# Mutating a helical minibinder against a cyclophilin-like domain

The target, a cyclophilin-like domain-containing protein from Enterobacterales, presents a site where aromatic and aliphatic side chains mingle with charged and polar groups across strands and loops. A binder must cover the nonpolar surface while compensating any polar group it takes away from water.

Target sequence: MKYLYALIYFLLMASTVTGHADTSPLPLKVSTMTVKMNINGQQFYVRLNDNPAAKAFVEALPLQLGMDELNGNEKFADLPHALPSSPVRPGTIQAGDLMLYGKQTLVLFYTSFESSYRYTPIGKVINPENLSTVMDKKKVWVELDSN

Starting binder sequence: NNDIDIEELAEAIADAIERQIMKEAKKKASKQQQQQQQQQEQKSEGDKYKLMRQLSPILKAIQAALQQ

In silico complex, binder last:
């Protein structure tokens, strides 16, 4: 009932902060599994890989990027700083793949195709089929935030 | 394999073009372009990526034509 809720409120009121009852420390490690990605006002989520590039990517958040179209299958932008990279050939690119080219070029794929280029995987967009609704412009504004 | 790895060739060409552009920029800007060079270097990887991705289909088309 409200006795537990009232007890929580009393403790928070004594600390002069109400409605901010976040008892968990907000460690950056909680955000390593998914990040929020807003593309031209539409919200997506990215599931991160477990690798040094994805970890460094999360530590660089928040990011705001103007991403440019390439080939009708991807958007790309340079990151402000290089990430640790370990390039591999993915074979088949899938829609929703988020990858690093070289050391600082972030690439978001929104179609599937065969590739022999080398990328460092960062993560994958959850429900990538919805990306097509925001990818018809030559440039998109992307905001990336920890979850 | 008798065929050249087109994607590696395109990347090598893009690298060479990028180096030439940086060399020419440095040469022309013997005094005043050092500041602009720093800004150019931060954007050059994405430009190289774009060039590499655009060259690969052209090189594949040339390779196919040479096999006729």
């Amino acid at each position: 009932m409200k006795y537990l809720y009232a007890l929580i409120y009393f403790l928070l009121m004594a600390s002069t902060v109400t409605g901010h009852a976040d008892t968990s420390p907000l460690p950056l490690k909680v955000s390593t599994m998914t990040v929020k990605m807003n593309i031209n006002g539409q919200q997506f989520y990215v599931r991160l890989n477990d690798n040094p590039a994805a970890k460094a990517f999360v530590e660089a958040l928040p990011l705001q990027l103007g991403m440019d179209e390439l080939n009708g299958n991807e958007k790309f932008a340079d990151l402000p700083h290089a990430l640790p990279s370990s390039p591999v050939r993915p074979g088949t690119i899938q829609a929703g793949d988020l990858m690093l080219y070289g050391k600082q070029t972030l690439v978001l794929f929104y179609t599937s195709f065969e590739s022999s280029y080398r990328y460092t995987p960062i993560g994958k967009v959850i429900n990538p089929e919805n990306l097509s609704t925001v990818m018809d412009k030559k440039k998109v504004w992307v905001e990336l935030d920890s979850n | 394999n008798n065929d050249i790895d087109i994607e590696e060739l395109a990347e090598a060409i893009a690298d060479a073009i990028e180096r030439q552009i940086m060399k020419e920029a440095k040469k022309k800007a013997s005094k005043q372009q050092q500041q602009q060079q720093q800004q150019q270097e931060q954007k050059s990887e994405g430009d190289k990526y774009k060039l590499m991705r655009q060259l690969s289909p052209i090189l594949k088309a040339i390779q196919a034509a040479l096999q006729q």

No binding was measured; all structures and outcomes come from structure prediction. The starting binder has 68 residues and two helices, and the model cannot place it confidently on the target. Each mutant is built on, and compared with, the incumbent, meaning the best design so far. All mutations are in the binder.

## Q39E and S56T

The predicted effect of Q39E with S56T on binding is neutral. These helix 2 mutations add a negative charge and a methyl group, respectively, but the binding mode stays uncertain and the starting design remains the incumbent.

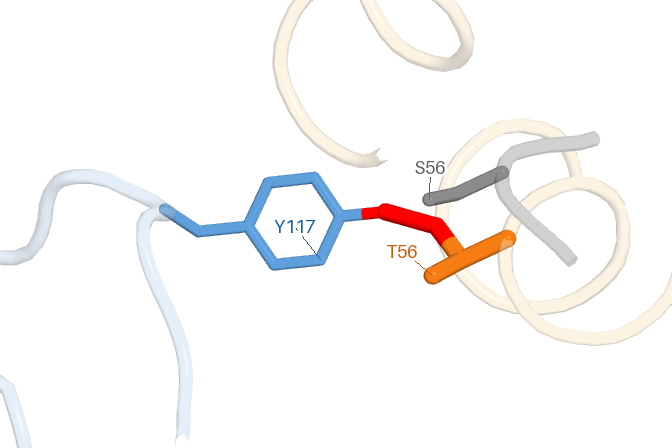
S56T beside target Y117, with the old side chain gray, the new one orange and target residues blue, as in all close-ups. Dashes in these pictures mark polar contacts in a single prediction; some don't hold up in repeat predictions, and the text doesn't count them.

## Q67N

Q67N seems not to matter for predicted binding and is set aside. It shortens an amide side chain at the end of helix 2, where N67 finds no lasting partner on the target.

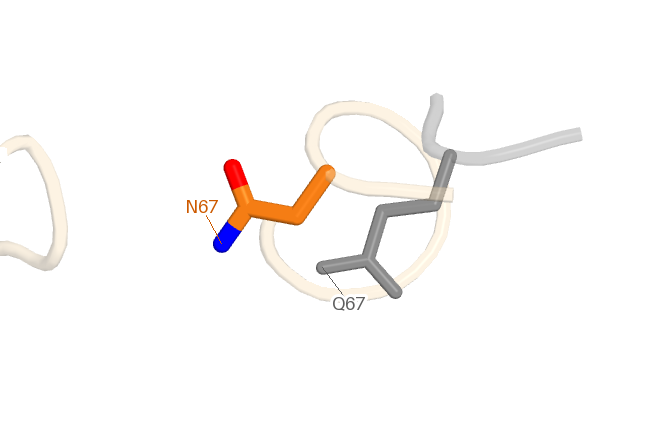
Q67N, with no target residue near enough to draw.

## S56T and A61K

Judged against the incumbent, S56T with A61K confers no change in predicted binding. A long cationic side chain replaces a methyl late in helix 2, yet the binder still lacks a defined position. Neither mutation is kept.

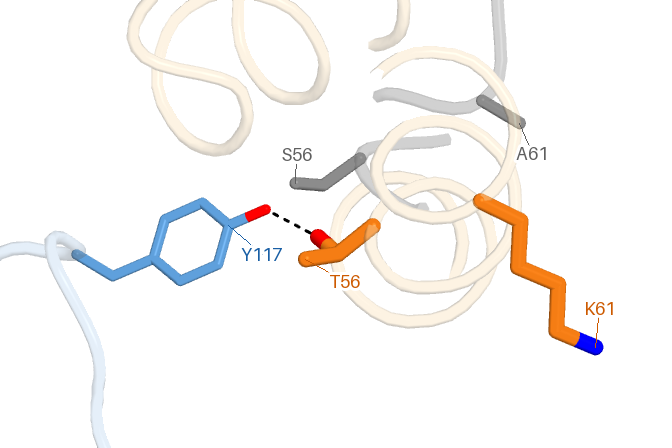
S56T and A61K, with target Y117.

## Q34K, S56T and Q63R

With Q34K, S56T and Q63R, the complex is expected to form about as readily as before. Trading two neutral amides on helix 2 for positive charges leaves the placement unresolved, and the incumbent stands.

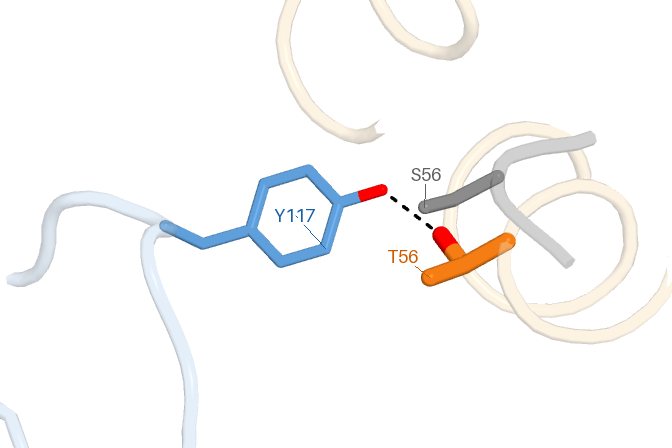
S56T, with target Y117.

## Q42W and R53E

The Q42W/R53E mutant is predicted to bind worse and is dropped. It adds a bulky indole and reverses a charge, both on helix 2. Neither design docks reliably, so contacts cannot explain the loss.

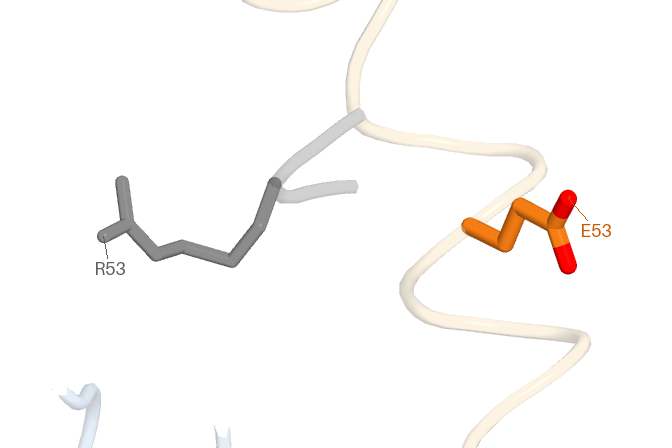
R53E, with the old binder overlaid on the new pose and no target residue within drawing range.

## R19K and K43R

Modeling suggests that, upon R19K and K43R, the binder's affinity stays about the same. These exchanges, one in each helix, preserve positive charge and leave the pose undetermined. They are not adopted.

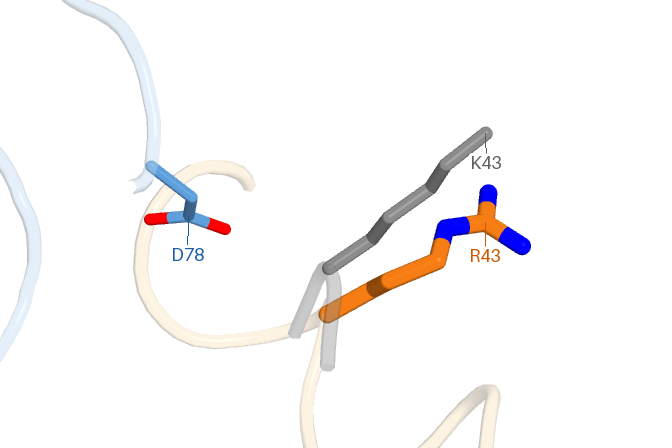
K43R, with target D78.

## Q20E and S56T

The computed effect of Q20E with S56T is neutral. E20, in helix 1, makes no persistent contact. T56 now hydrogen-bonds to target Y117 and rests against it, but this brings no overall gain, and the starting design stays.

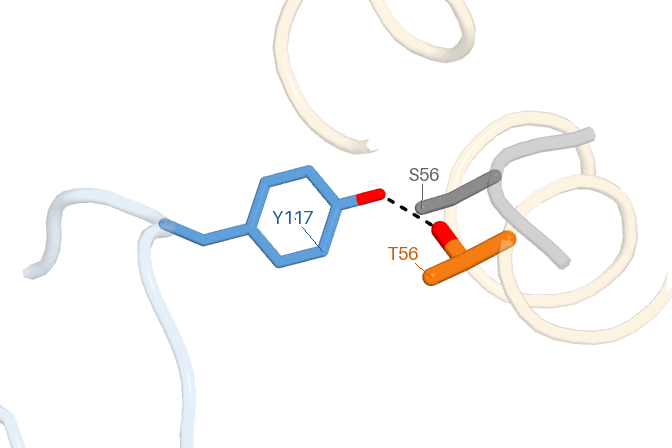
S56T next to target Y117.

## R19K, A29G and S56T

R19K, A29G and S56T together seem to help predicted binding greatly, and this mutant becomes the incumbent. The binder now has a defined position, with T56 hydrogen-bonded to target Y117. Neither K19 in helix 1 nor G29 in the connecting loop holds a target contact.

Glycine permits backbone angles that alanine disfavors and may let the helices settle into a suitable arrangement. However, A29G is not tested alone, and the other two mutations have each appeared in neutral mutants, so credit belongs to the combination.

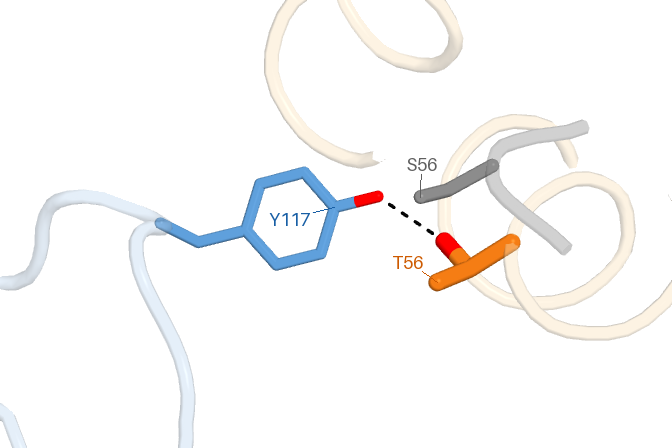
S56T and target Y117.

## E11W and K48A

Judged against the incumbent, E11W with K48A confers diminished predicted binding and is discarded. E11, in helix 1, hydrogen-bonds to target Y101 and lies against target Y117. W11 only packs against Y101, while A48 in helix 2 gives up the lysine's glancing contact with that residue.

Binder E7 and R53 also lose backbone hydrogen bonds, and binder E45 approaches the like-charged target D78. A carboxylate may suit the hydroxyl of Y101 better than a large ring does, although K48A could share the blame.

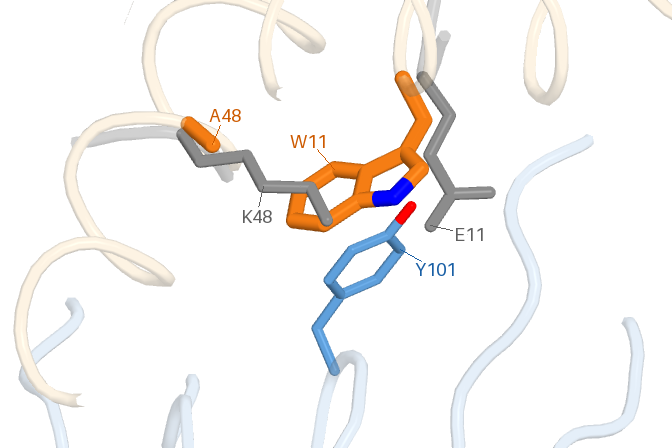
E11W and K48A by target Y101, with the old binder overlaid on the new pose.

## K48L and Y49F

With K48L and Y49F, the complex is expected to form far less readily, so the incumbent stays. Y49, on helix 2, nestles among target L70, F76, Y101, T105, V107 and Y119, and hydrogen-bonds to target E74 and Y119. F49 retains most of the packing but has no hydroxyl for those bonds. L48 loses touch with target Y101.

This pocket probably needs both parts of tyrosine: a ring for its nonpolar lining and a hydroxyl for its polar groups. The contribution of K48L is not separated.

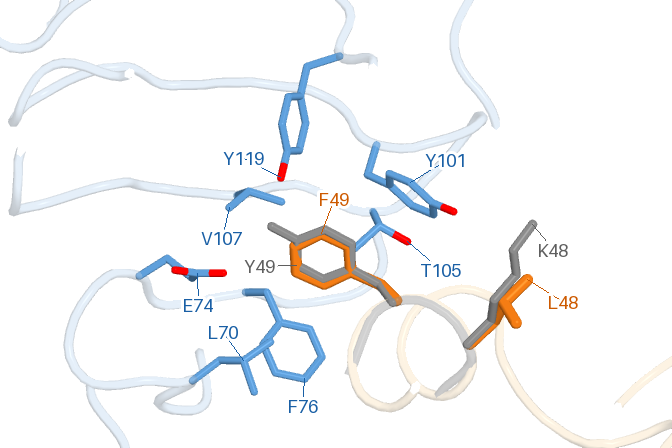
Y49F and K48L, with target L70, E74, F76, Y101, T105, V107 and Y119.

## A10K and E45F

The A10K/E45F mutant is predicted to bind far worse and is dropped. In the incumbent, E45 on helix 2 lies against target Y101 and G102 and hydrogen-bonds to the backbone of target K103, Q104 and T105, as well as the T105 side chain. A10, in helix 1, just grazes target Y117.

The mutant has no dependable pose. A carboxylate is well suited to gathering backbone NH groups at a turn, which phenylalanine cannot do. The longer K10 might also crowd the interface.

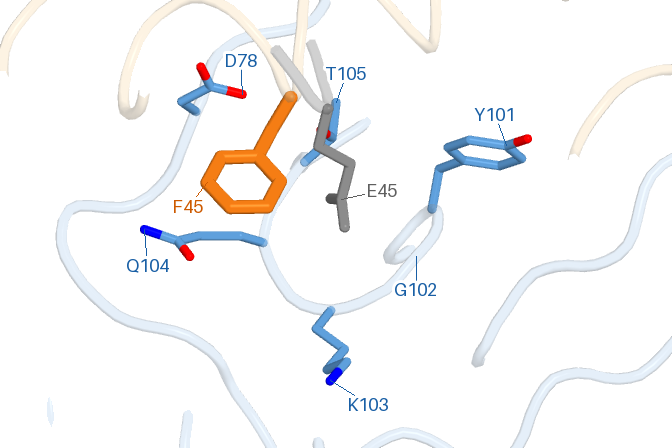
E45F, with target D78, Y101, G102, K103, Q104 and T105.

## K48Y and T56S

Modeling suggests that, upon K48Y and T56S, the binder loses affinity, and neither is kept. Y48 packs against target Y101 more fully than lysine does, but S56 only brushes target Y117 and lacks the hydrogen bond of T56. Binder E7 also loses its backbone bond to Y117.

Both serine and threonine carry a hydroxyl, so threonine's methyl may help orient it. Alternatively, the new ring at position 48 may disturb the fit.

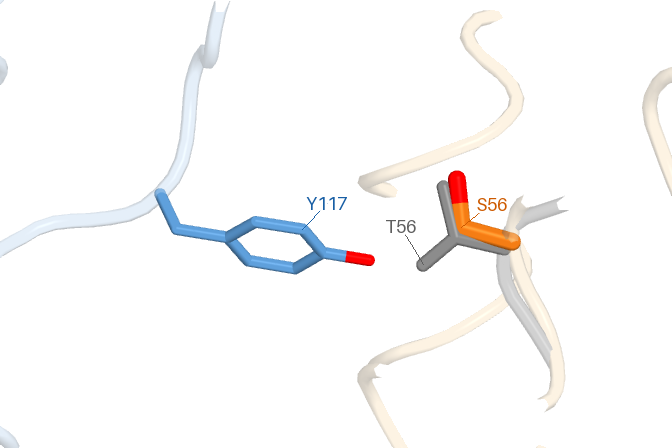
T56S, with target Y117.

## E11K, E45A and Y49K

The predicted effect of E11K, E45A and Y49K on binding is a large reduction, and the binder can no longer be placed with confidence. K11 reverses the charge beside target Y101, A45 cannot reach out to the target K103–T105 backbone, and K49 replaces the pocket-filling ring with a flexible cation. Any of these could be costly. The incumbent is unchanged.

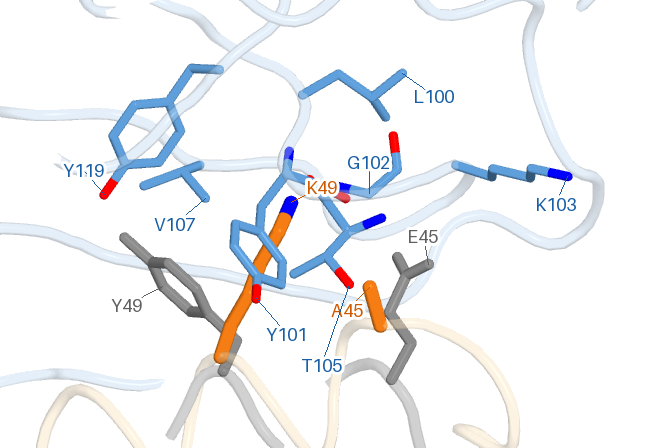
Y49K and E45A overlaid on the earlier design's pose, with target L100, Y101, G102, K103, T105, V107 and Y119.

## D47I

D47I seems to help predicted binding and is carried forward. Neither residue at this helix 2 position has a stable target contact, so contacts do not explain the gain. Aspartate is a poor helix former, and replacing it may steady the segment bearing binder E45 and Y49.

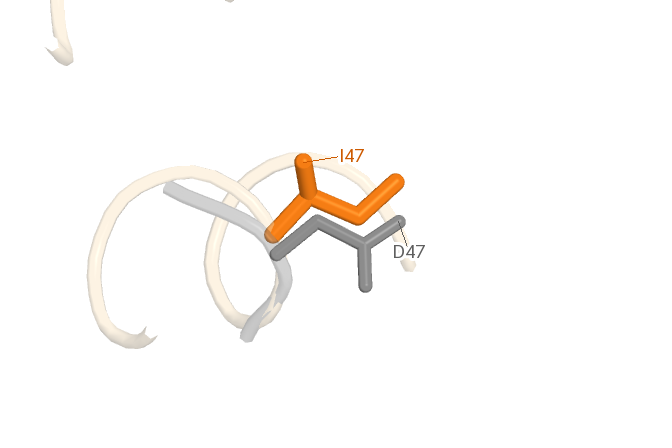
D47I, with no target residue close enough to show.

## D3N and Q40L

Judged against the incumbent, D3N with Q40L confers improved predicted binding, and both are retained. In the N-terminal loop, D3 skims target S116, whereas N3 does not engage the target. Position 40, in helix 2, makes no regular contact before or after. Leucine's preference for helices could contribute, but the interface offers no direct explanation.

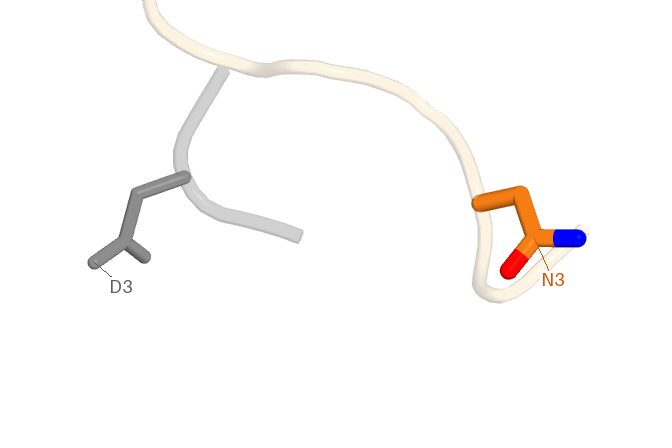
D3N, with the old binder overlaid on the new pose and no target residue close enough to draw.

## M52L

With M52L, the complex is expected to form far less readily, so methionine stays. Both residues pack from helix 2 against target Y101 and Y117, and L52 even adds a backbone hydrogen bond to Y117. However, binder E7 loses its hydrogen bonds to the backbone and side chain of target S116.

Methionine's flexible, unbranched chain probably fits between the tyrosines in a way that branched leucine cannot, and the misfit may spread to helix 1.

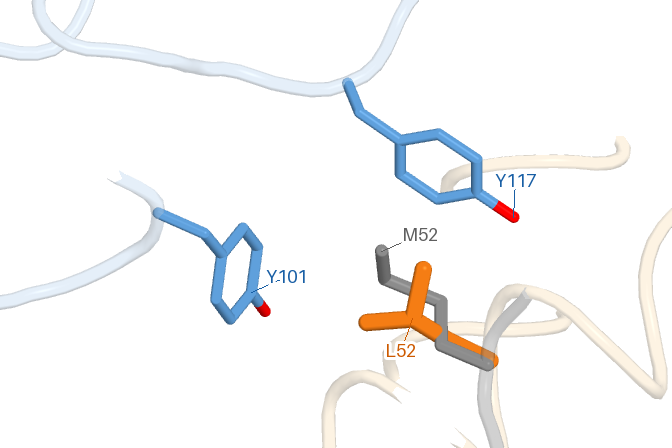
M52L, with target Y101 and Y117.

## E7R

The E7R mutant is predicted to bind far worse and is dropped. E7, in helix 1, packs against target S115 and Y117 and hydrogen-bonds to target S116 and, through its own backbone, to Y117. R7 keeps a bond to the S116 backbone but brings positive charge close to target R89.

Binder E8 loses its salt bridge to R89, and binder E11 loses its hold on target Y101 and Y117. Charge repulsion plausibly unsettles this whole acidic face of the helix.

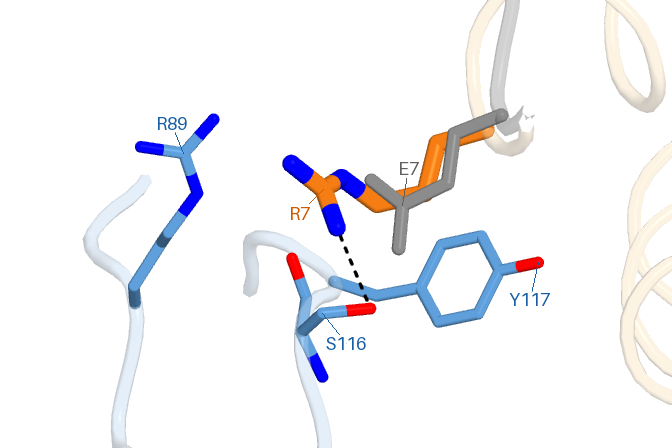
E7R, with target R89, S116 and Y117 and the old binder overlaid on the new pose.

## E18V, K43R and K50R

Modeling suggests that, upon E18V, K43R and K50R, the binder gains affinity, making this the incumbent. On helix 2, R50 preserves the lysine's packing against target F76 and adds a salt bridge to target D68. Arginine's reach and broad guanidinium group suit such a pairing.

Position 18 in helix 1 stays clear of the target, and R43 is as marginal to target D78 as K43. The salt bridge is the most visible explanation, though K50R is not isolated.

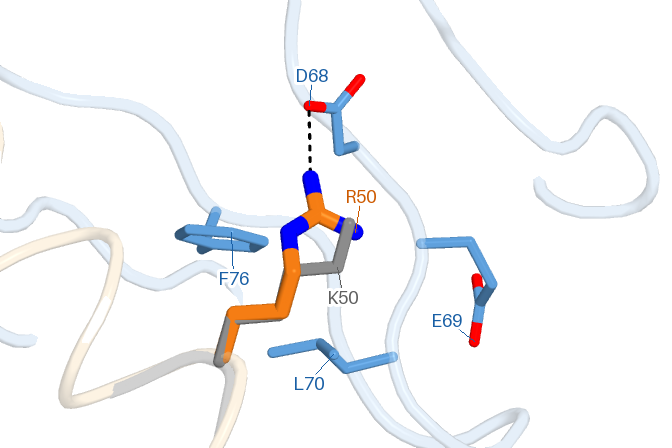
K50R, with target D68, E69, L70 and F76.

## R50V and R53H

The computed effect of R50V with R53H on binding is a reduction, and both are rejected. V50 still touches target F76 but cannot pair with target D68. R53 packs against target L70, F113 and Y117, forms a salt bridge with target E74 and makes a backbone hydrogen bond to target N71. H53 keeps only the L70 and Y117 contacts.

The binder shifts, and new salt bridges from binder D5 and E8 to target R89 and R118, respectively, do not compensate. This acidic patch appears to prefer long, positively charged side chains.

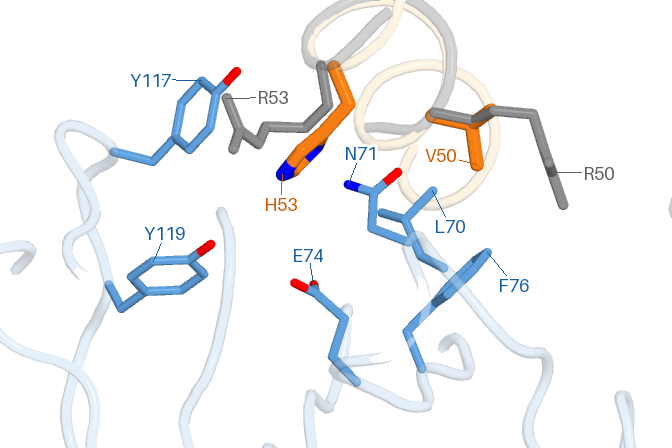
R53H and R50V, with the old binder overlaid on the new pose and target L70, N71, E74, F76, Y117 and Y119.

## The resulting design

The best design overall is the incumbent established by E18V, K43R and K50R, which also carries D3N, R19K, A29G, Q40L, D47I and S56T. It is predicted to bind far better than the start, with a confidently modeled interface.

Final binder sequence: NNNIDIEELAEAIADAIVKQIMKEAKKKGSKQQQQQQQQLEQRSEGIKYRLMRQLTPILKAIQAALQQ

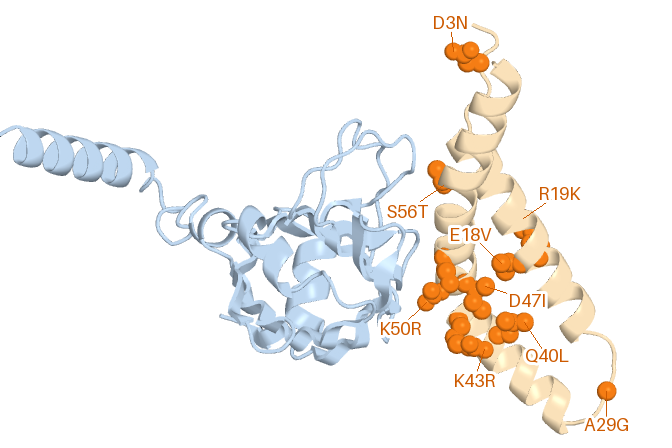
The final complex, with the target pale blue, the binder pale orange and side chains that differ from the start as orange spheres.

## What this target wants from a binder

On helix 2, the predictions favor tyrosine at 49, filling the pocket and bonding to target E74 and Y119, and glutamate at 45 against the target K103–T105 backbone. They favor methionine at 52 against target Y101 and Y117, arginines at 50 and 53 for target D68 and E74, and threonine at 56 for target Y117. Binder K48 hydrogen-bonds to target Y101 in the final model and is best left in place.

Near the N-terminus, they favor an acidic face, with binder D5 and E7 meeting target S116, E8 pairing with target R89, and E11 bonding to target Y101. Positions away from the interface also matter, as D47I shows.

The clearest things to avoid, each tested alone, are arginine at 7, near target R89, and leucine at 52. Combined mutants also argue against removing the hydroxyl at 49, the carboxylates at 11 and 45, or the positive charges at 50 and 53.